A binder to this site on the Bola-like protein had to satisfy two kinds of surface at once: a helix mixing nonpolar and basic side chains, and a neighbouring strand offering backbone hydrogen bonds. The candidate was a helical minibinder of 84 residues. All structures and effects on binding described here were computed, not measured in a laboratory.

Target sequence: MSAAAAAVPKGPIATSIQSKLQDALQPSSLSVQNDSHKHAGHSGNPSGAPDAETHFKVEIVSAAFDGKNAVQRHRMVYQLLQEEIDAGLHALALKTKTPAEVGRQ

Starting binder: DVLKKAKKLLKKAARYVIENGSSPEEDDDRANLVFQFEMVTSGPHRGDKKRIKALREELKEDEKKGLFPPEIIKEMFEILKELQ

Predicted starting complex, target first:
Amino acid sequence: MSAAAAAVPKGPIATSIQSKLQDALQPSSLSVQNDSHKHAGHSGNPSGAPDAETHFKVEIVSAAFDGKNAVQRHRMVYQLLQEEIDAGLHALALKTKTPAEVGRQ
Amino acid sequence: DVLKKAKKLLKKAARYVIENGSSPEEDDDRANLVFQFEMVTSGPHRGDKKRIKALREELKEDEKKGLFPPEIIKEMFEILKELQ
């Protein structure tokens, strides 16, 4: 039983996002994707380093979103990630659903 | 004054998202725009010229998609222009 899932190579911002959202929202599904590489290699982001943490796509399925509209759901996430936003998070693209919304499919 | 205008527009845009919901994906796209606008007008990225420029470019695409009424998009452009 030692088949570890591939460790997600994460810097401190991605790690904090995943931990905070896991703790606060108890998601049934959580994907934290560092999209910074899509903005690297151009004059806008010359770093290109694999540890750049400026753009994230975050997909969350959580019952904590039940009864909330998209604006409320996004506000919950932004409030949880205030420190990461202050630390230089450039863009955060969110997808937010409840298990009921996914399960109805 | 600009801050006051931005807060008023944010309420209007957020209400639009709530009242005119469609697909979950489009509602997330609308909410993403609202929060990006908040970040550069009154949030931690207030007045950040690079983010303002990027948001103005995104608004042109959002206008083509019809995510918001043209009035809201126009007001967003006007406020972003005042922030330089």
């Amino acid at each position: 039983m030692s088949a570890a899932a591939a460790a997600v190579p994460k810097g401190p911002i991605a790690t904090s996002i995943q931990s905070k959202l896991q703790d606060a929202l108890q998601p049934s599904s959580l994907s934290v994707q560092n999209d910074s590489h899509k903005h690297a290699g151009h004059s806008g982001n010359p770093s290109g380093a694999p540890d750049a943490e400026t753009h994230f796509k975050v997909e969350i399925v959580s019952a904590a979103f039940d009864g909330k509209n998209a604006v409320q759901r996004h506000r919950m996430v932004y409030q949880l990630l205030q420190e990461e936003i202050d630390a230089g998070l450039h863009a955060l693209a969110l997808k937010t659903k409840t298990p009921a919304e996914v399960g109805r499919q | 004054d600009v801050l006051k205008k931005a807060k008023k527009l944010l309420k209007k845009a957020a209400r639009y998202v709530i009242e005119n919901g469609s697909s979950p994906e489009e509602d997330d796209d609308r909410a993403n725009l609202v929060f990006q606008f908040e970040m550069v007008t009154s949030g931690p990225h207030r007045g950040d010229k690079k983010r303002i420029k990027a948001l103005r470019e995104e608004l042109k695409e959002d206008e083509k998609k019809g995510l918001f009424p043209p009035e809201i998009i126009k007001e967003m452009f006007e406020i972003l222009k005042e922030l330089q």

The binder's second helix lay across the site, with D28 and N32 reaching the target strand and A31, F35 and M39 facing the target helix. Its first helix met target N69 and V71, and its third met target H90. This design was the current lead at the outset.

Introduced together in round 1, N32L and the loop swap P44R lowered the predicted affinity. Binder N32 had hydrogen-bonded to target H74 and the L94 backbone, whereas leucine, lacking a polar group, only grazed that area. Binder R44 gained a salt bridge to target D86. The lost bonds may have outweighed it, though neither swap was tested alone.

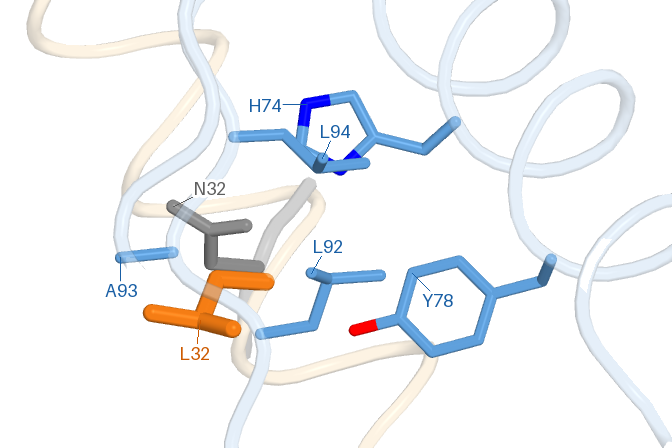
N32L beside target H74, A93 and L94, with the old side chain gray, the new one orange and target residues blue. These views use one predicted model apiece and draw its polar contacts as dashes; the text follows the consensus of the predictions, so the two can differ.

Round 2 concerned D28M and H45F, and modelled binding worsened sharply. Binder D28 had hydrogen-bonded to target H74 and to both the side chain and backbone of T96, while loop residue H45 only brushed target I85 and L89. The variant could not be placed reliably, plausibly because methionine cannot reproduce those bonds.

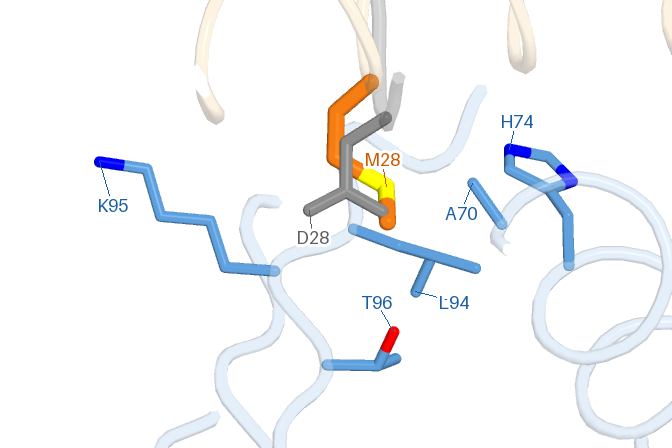
D28M near target H74, K95 and T96.

Given A14K and D28E in round 3, the binder was expected to bind less well. The longer glutamate kept the bonds to target T96 but lost H74. On the first helix, binder K14 still touched target V71 but brought a positive charge near R75. Either defect could have been responsible.

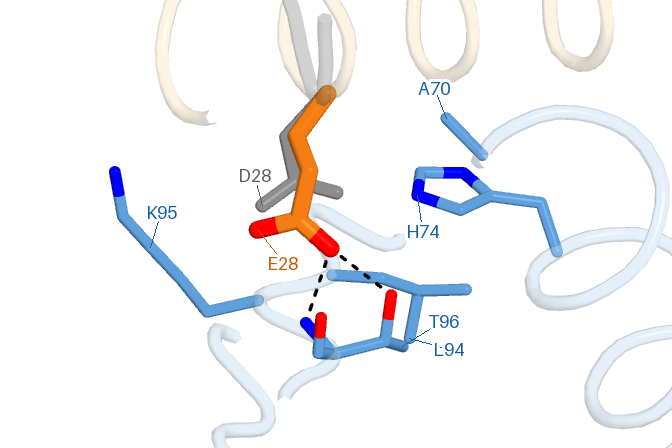
D28E near target H74, L94, K95 and T96.

The D28N and F35I variant of round 4 was dropped for weaker predicted binding. The neutral N28 still bonded to the target's T96 backbone but no longer to its side chain. Binder F35 had rested against target V71, H74, R75 and Y78, and isoleucine gave up V71. The two effects could not be separated.

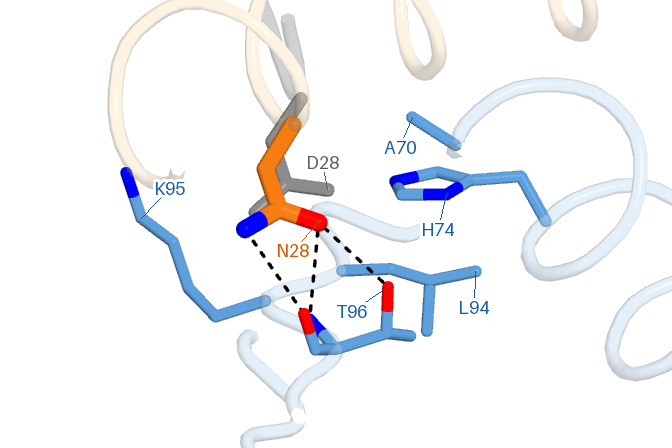
D28N near target H74, K95 and T96.

Carrying F35W in round 5, the binder formed a weaker modelled interaction than the current lead. Tryptophan kept phenylalanine's partners and added a hydrogen bond to the target's V71 backbone, so the contacts did not explain the loss. The larger ring may have been awkward to accommodate.

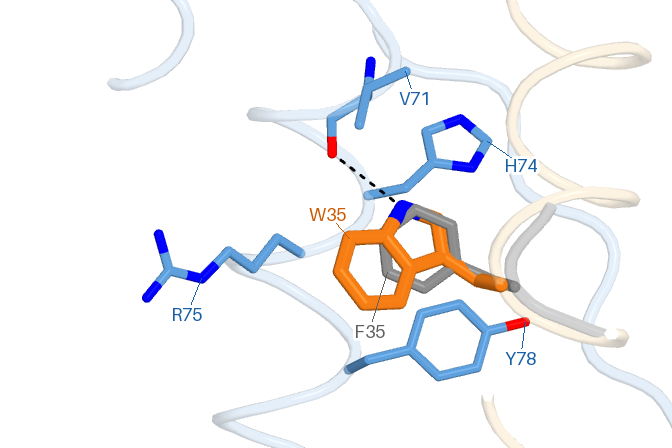
F35W against target V71, H74, R75 and Y78.

The predicted affinity conferred by F35T in round 6 roughly equalled that of the current lead. Threonine touched only target H74 and Y78, while binder A31 picked up target V71. The aromatic ring appeared dispensable, perhaps because nearby packing adjusted, but the swap was not kept.

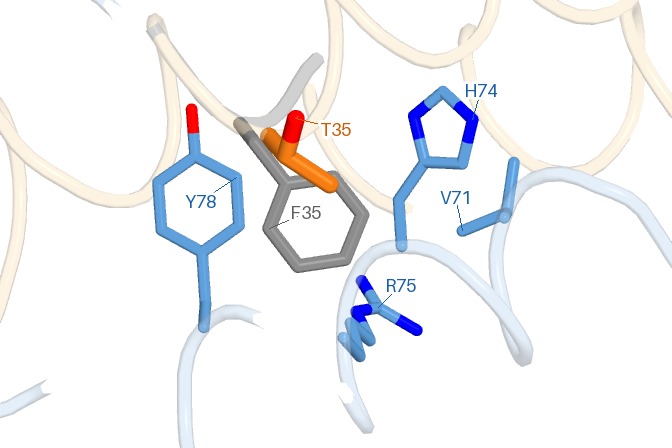
F35T with target V71, H74, R75 and Y78.

In round 7, introducing A31F and R51H severely compromised the computed affinity, leaving no dependable binding arrangement. Binder A31 had sat against target A70 and H74, where a phenyl ring probably lacked room. Binder R51 had hydrogen-bonded to target H90, which the shorter histidine might not reach.

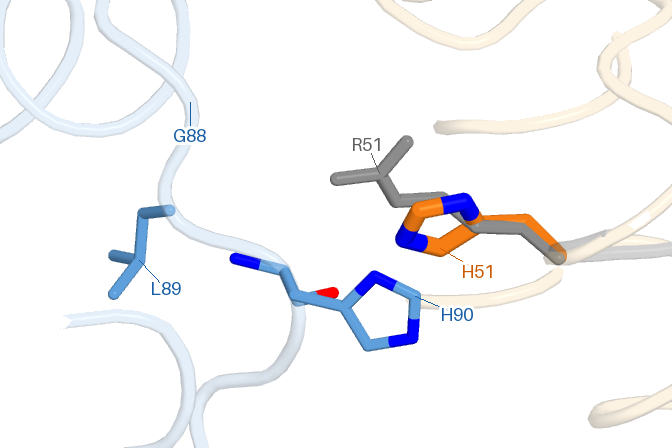
R51H laid onto the earlier design's pose, near target G88, L89 and H90.

Round 8 examined I18V, and predicted binding held about level. On the binder's first helix, I18 had leaned on target N69, and the shorter valine only skimmed N69 and V71. That peripheral contact seemed to matter little, and the current lead stood.

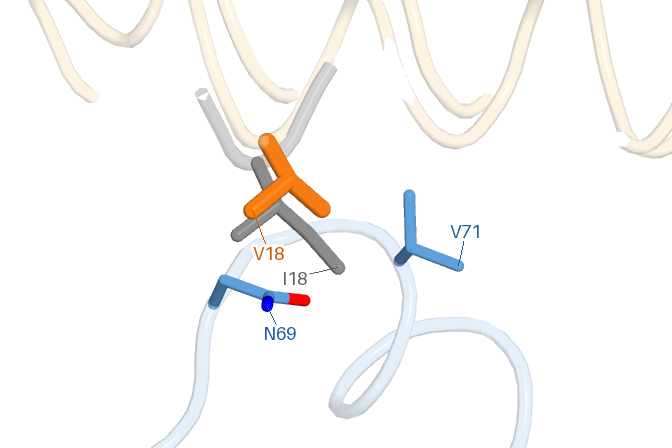
I18V beside target N69 and V71.

With D28Y in round 9, the binder was expected to bind far worse, and its position on the target became uncertain. This swap isolated binder position 28. A bulky neutral ring probably could neither fit where aspartate had sat nor replace its bonds to target H74 and T96.

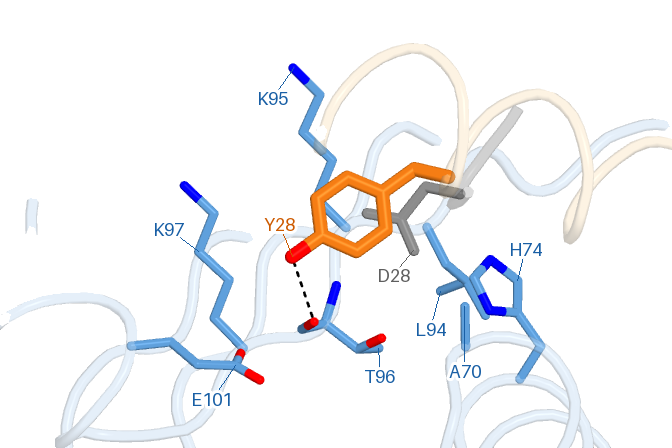
D28Y among target H74, K95, T96 and K97.

The F35D variant of round 10 brought neither gain nor loss in predicted binding and was set aside. Aspartate touched target H74 and Y78 and hydrogen-bonded to H74, while binder E25 and D29 gained salt bridges to target K97 and K95, respectively. Polar contacts may have compensated for the missing ring.

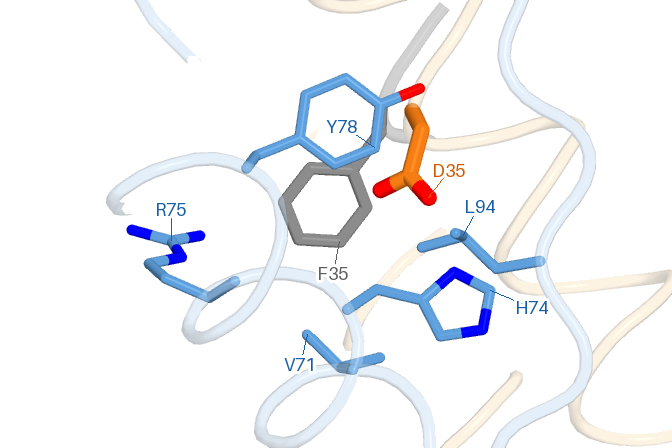
F35D with target V71, H74, R75 and Y78.

Bearing V17A and R51V in round 11, the binder formed a stronger modelled interaction and became the current lead. Binder V51 stayed against target H90 without arginine's hydrogen bond. On the first helix, A17 nearly withdrew from target V71; binder A14 lost that contact, while I18 and A31 gained it. The smaller residue may have let the helices settle differently around V71, although this round alone could not assign credit.

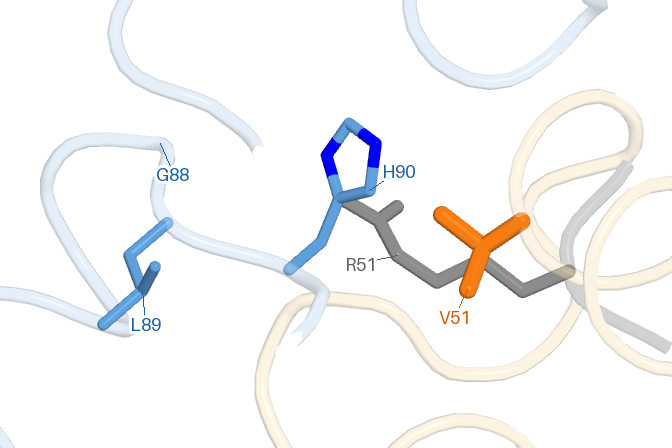
R51V near target G88, L89 and H90.

The computed affinity with I18V, tried on this new background in round 12, about matched that of the current lead. Both isoleucine and valine contacted target N69 and V71, so the extra carbon apparently added little. Isoleucine stayed.

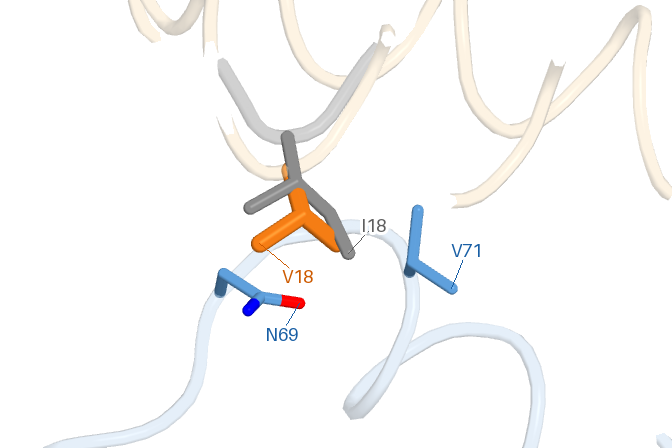
I18V with target N69 and V71.

Placed in the binder in round 13, A31H and M39N greatly reduced the predicted affinity, and no trustworthy complex emerged. Binder A31 had nestled among target A70, V71 and H74, and M39 against target Y78, I85 and H90. Crowding at position 31 would agree with round 7, but losing methionine's nonpolar reach could also have contributed.

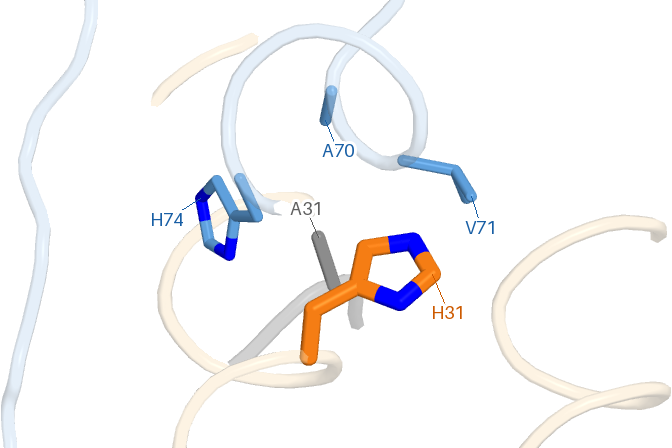
A31H among target A70, V71 and H74.

Round 14 turned to P24A, and modelled binding was essentially unchanged. Near the start of the binder's second helix, proline had no consistent partner in the current lead, and alanine scarcely reached target K97. A salt bridge from binder E25 to target K95 disappeared at no evident cost. Proline was retained.

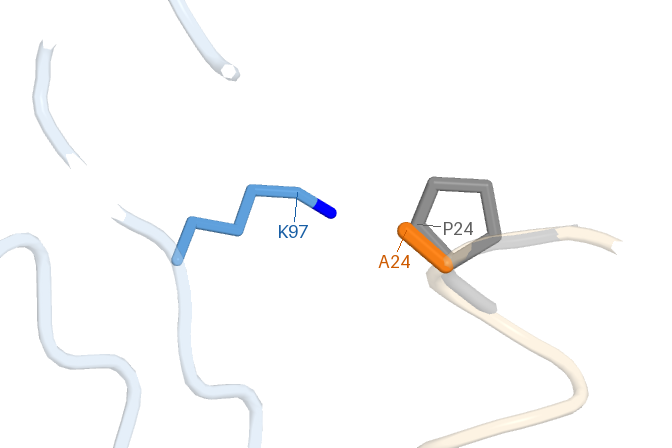
P24A near target K97.

Given D28S and N32R in round 15, the binder was predicted to bind much worse and found no reliable placement. Binder D28 had bonded to target H74 and T96, and N32 to the target's L94 backbone. Serine was probably too short, or arginine too large, to preserve this attachment to the strand.

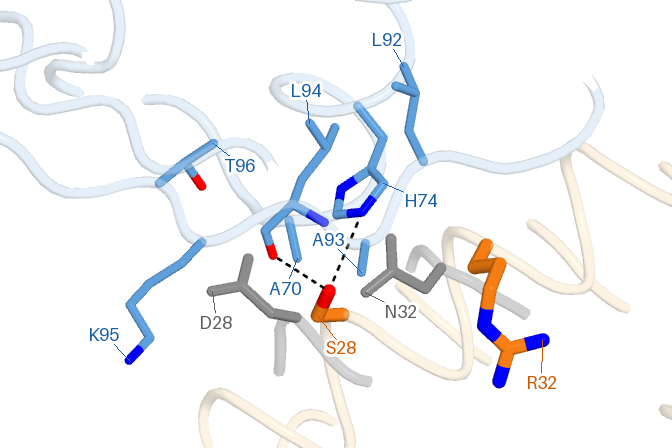
D28S and N32R with target H74, A93, L94 and T96.

The V51R variant of round 16 was kept for better predicted binding and became the current lead. Valine had simply touched target H90, whereas the restored arginine also hydrogen-bonded to the backbone of target I85 and L89. Binder H45 shifted its hydrogen bond from the backbone of target I85 to that of D86. Arginine's length and donor groups likely suited the exposed carbonyls where this target helix ended.

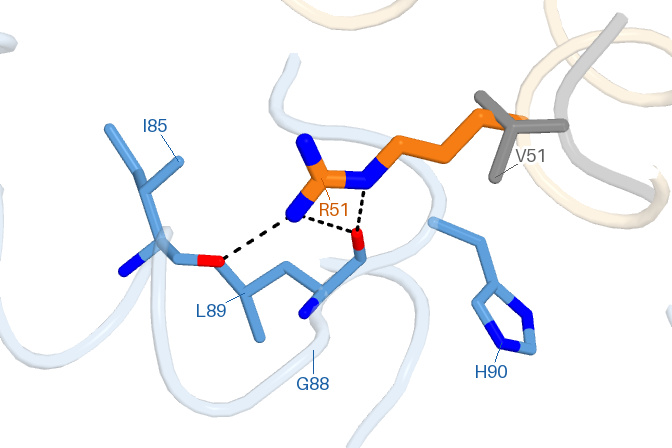
V51R near target I85, G88, L89 and H90.

Carrying E57K in round 17, the binder formed a far weaker modelled interaction than the current lead. On its third helix, E57 had hydrogen-bonded to target H39, and lysine found no lasting partner. Binder D28 also lost a salt bridge to target K97, suggesting that the charge reversal disturbed more than its own contact.

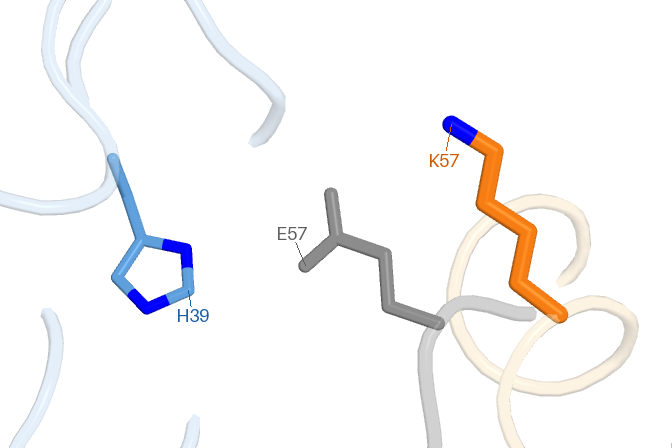
E57K near target H39.

The best design overall came from round 16 and was predicted to bind far better than the start, with a confidently modelled interface. Because R51 had been restored, V17A was the only net change and could be credited with the gain.

Final binder: DVLKKAKKLLKKAARYAIENGSSPEEDDDRANLVFQFEMVTSGPHRGDKKRIKALREELKEDEKKGLFPPEIIKEMFEILKELQ

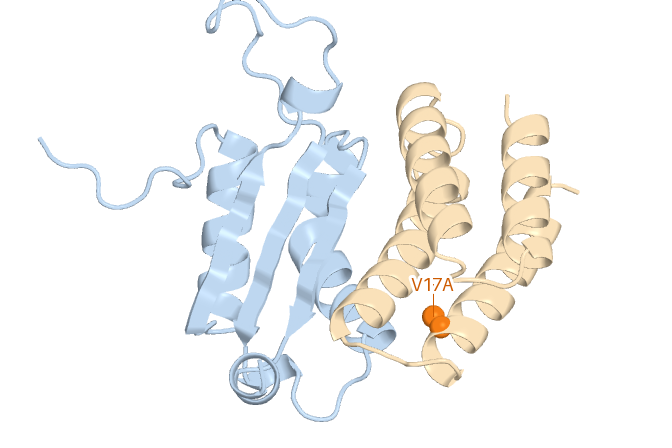
The final complex, with the target pale blue, the binder pale orange and the side chain changed by V17A shown as orange spheres.

The predictions favored a short, polar grip on the target strand: aspartate at binder position 28 for target H74, T96 and K97, and asparagine at 32 for the target's L94 backbone. Every variant altering either fared worse, although only D28Y was tested alone. Near target V71 they favored alanine at binder position 17 and probably at 31, where larger residues appeared only in paired swaps. On the third helix they preferred arginine at 51 for the target backbone around I85 and L89, and glutamate at 57 for target H39.

Binder positions 18 and 24 tolerated the modest changes tried, and position 35 accepted threonine or aspartate in place of phenylalanine. The changes to avoid were replacing the binder's D28 or N32, adding bulk at 31, and placing tryptophan at 35 or lysine at 57.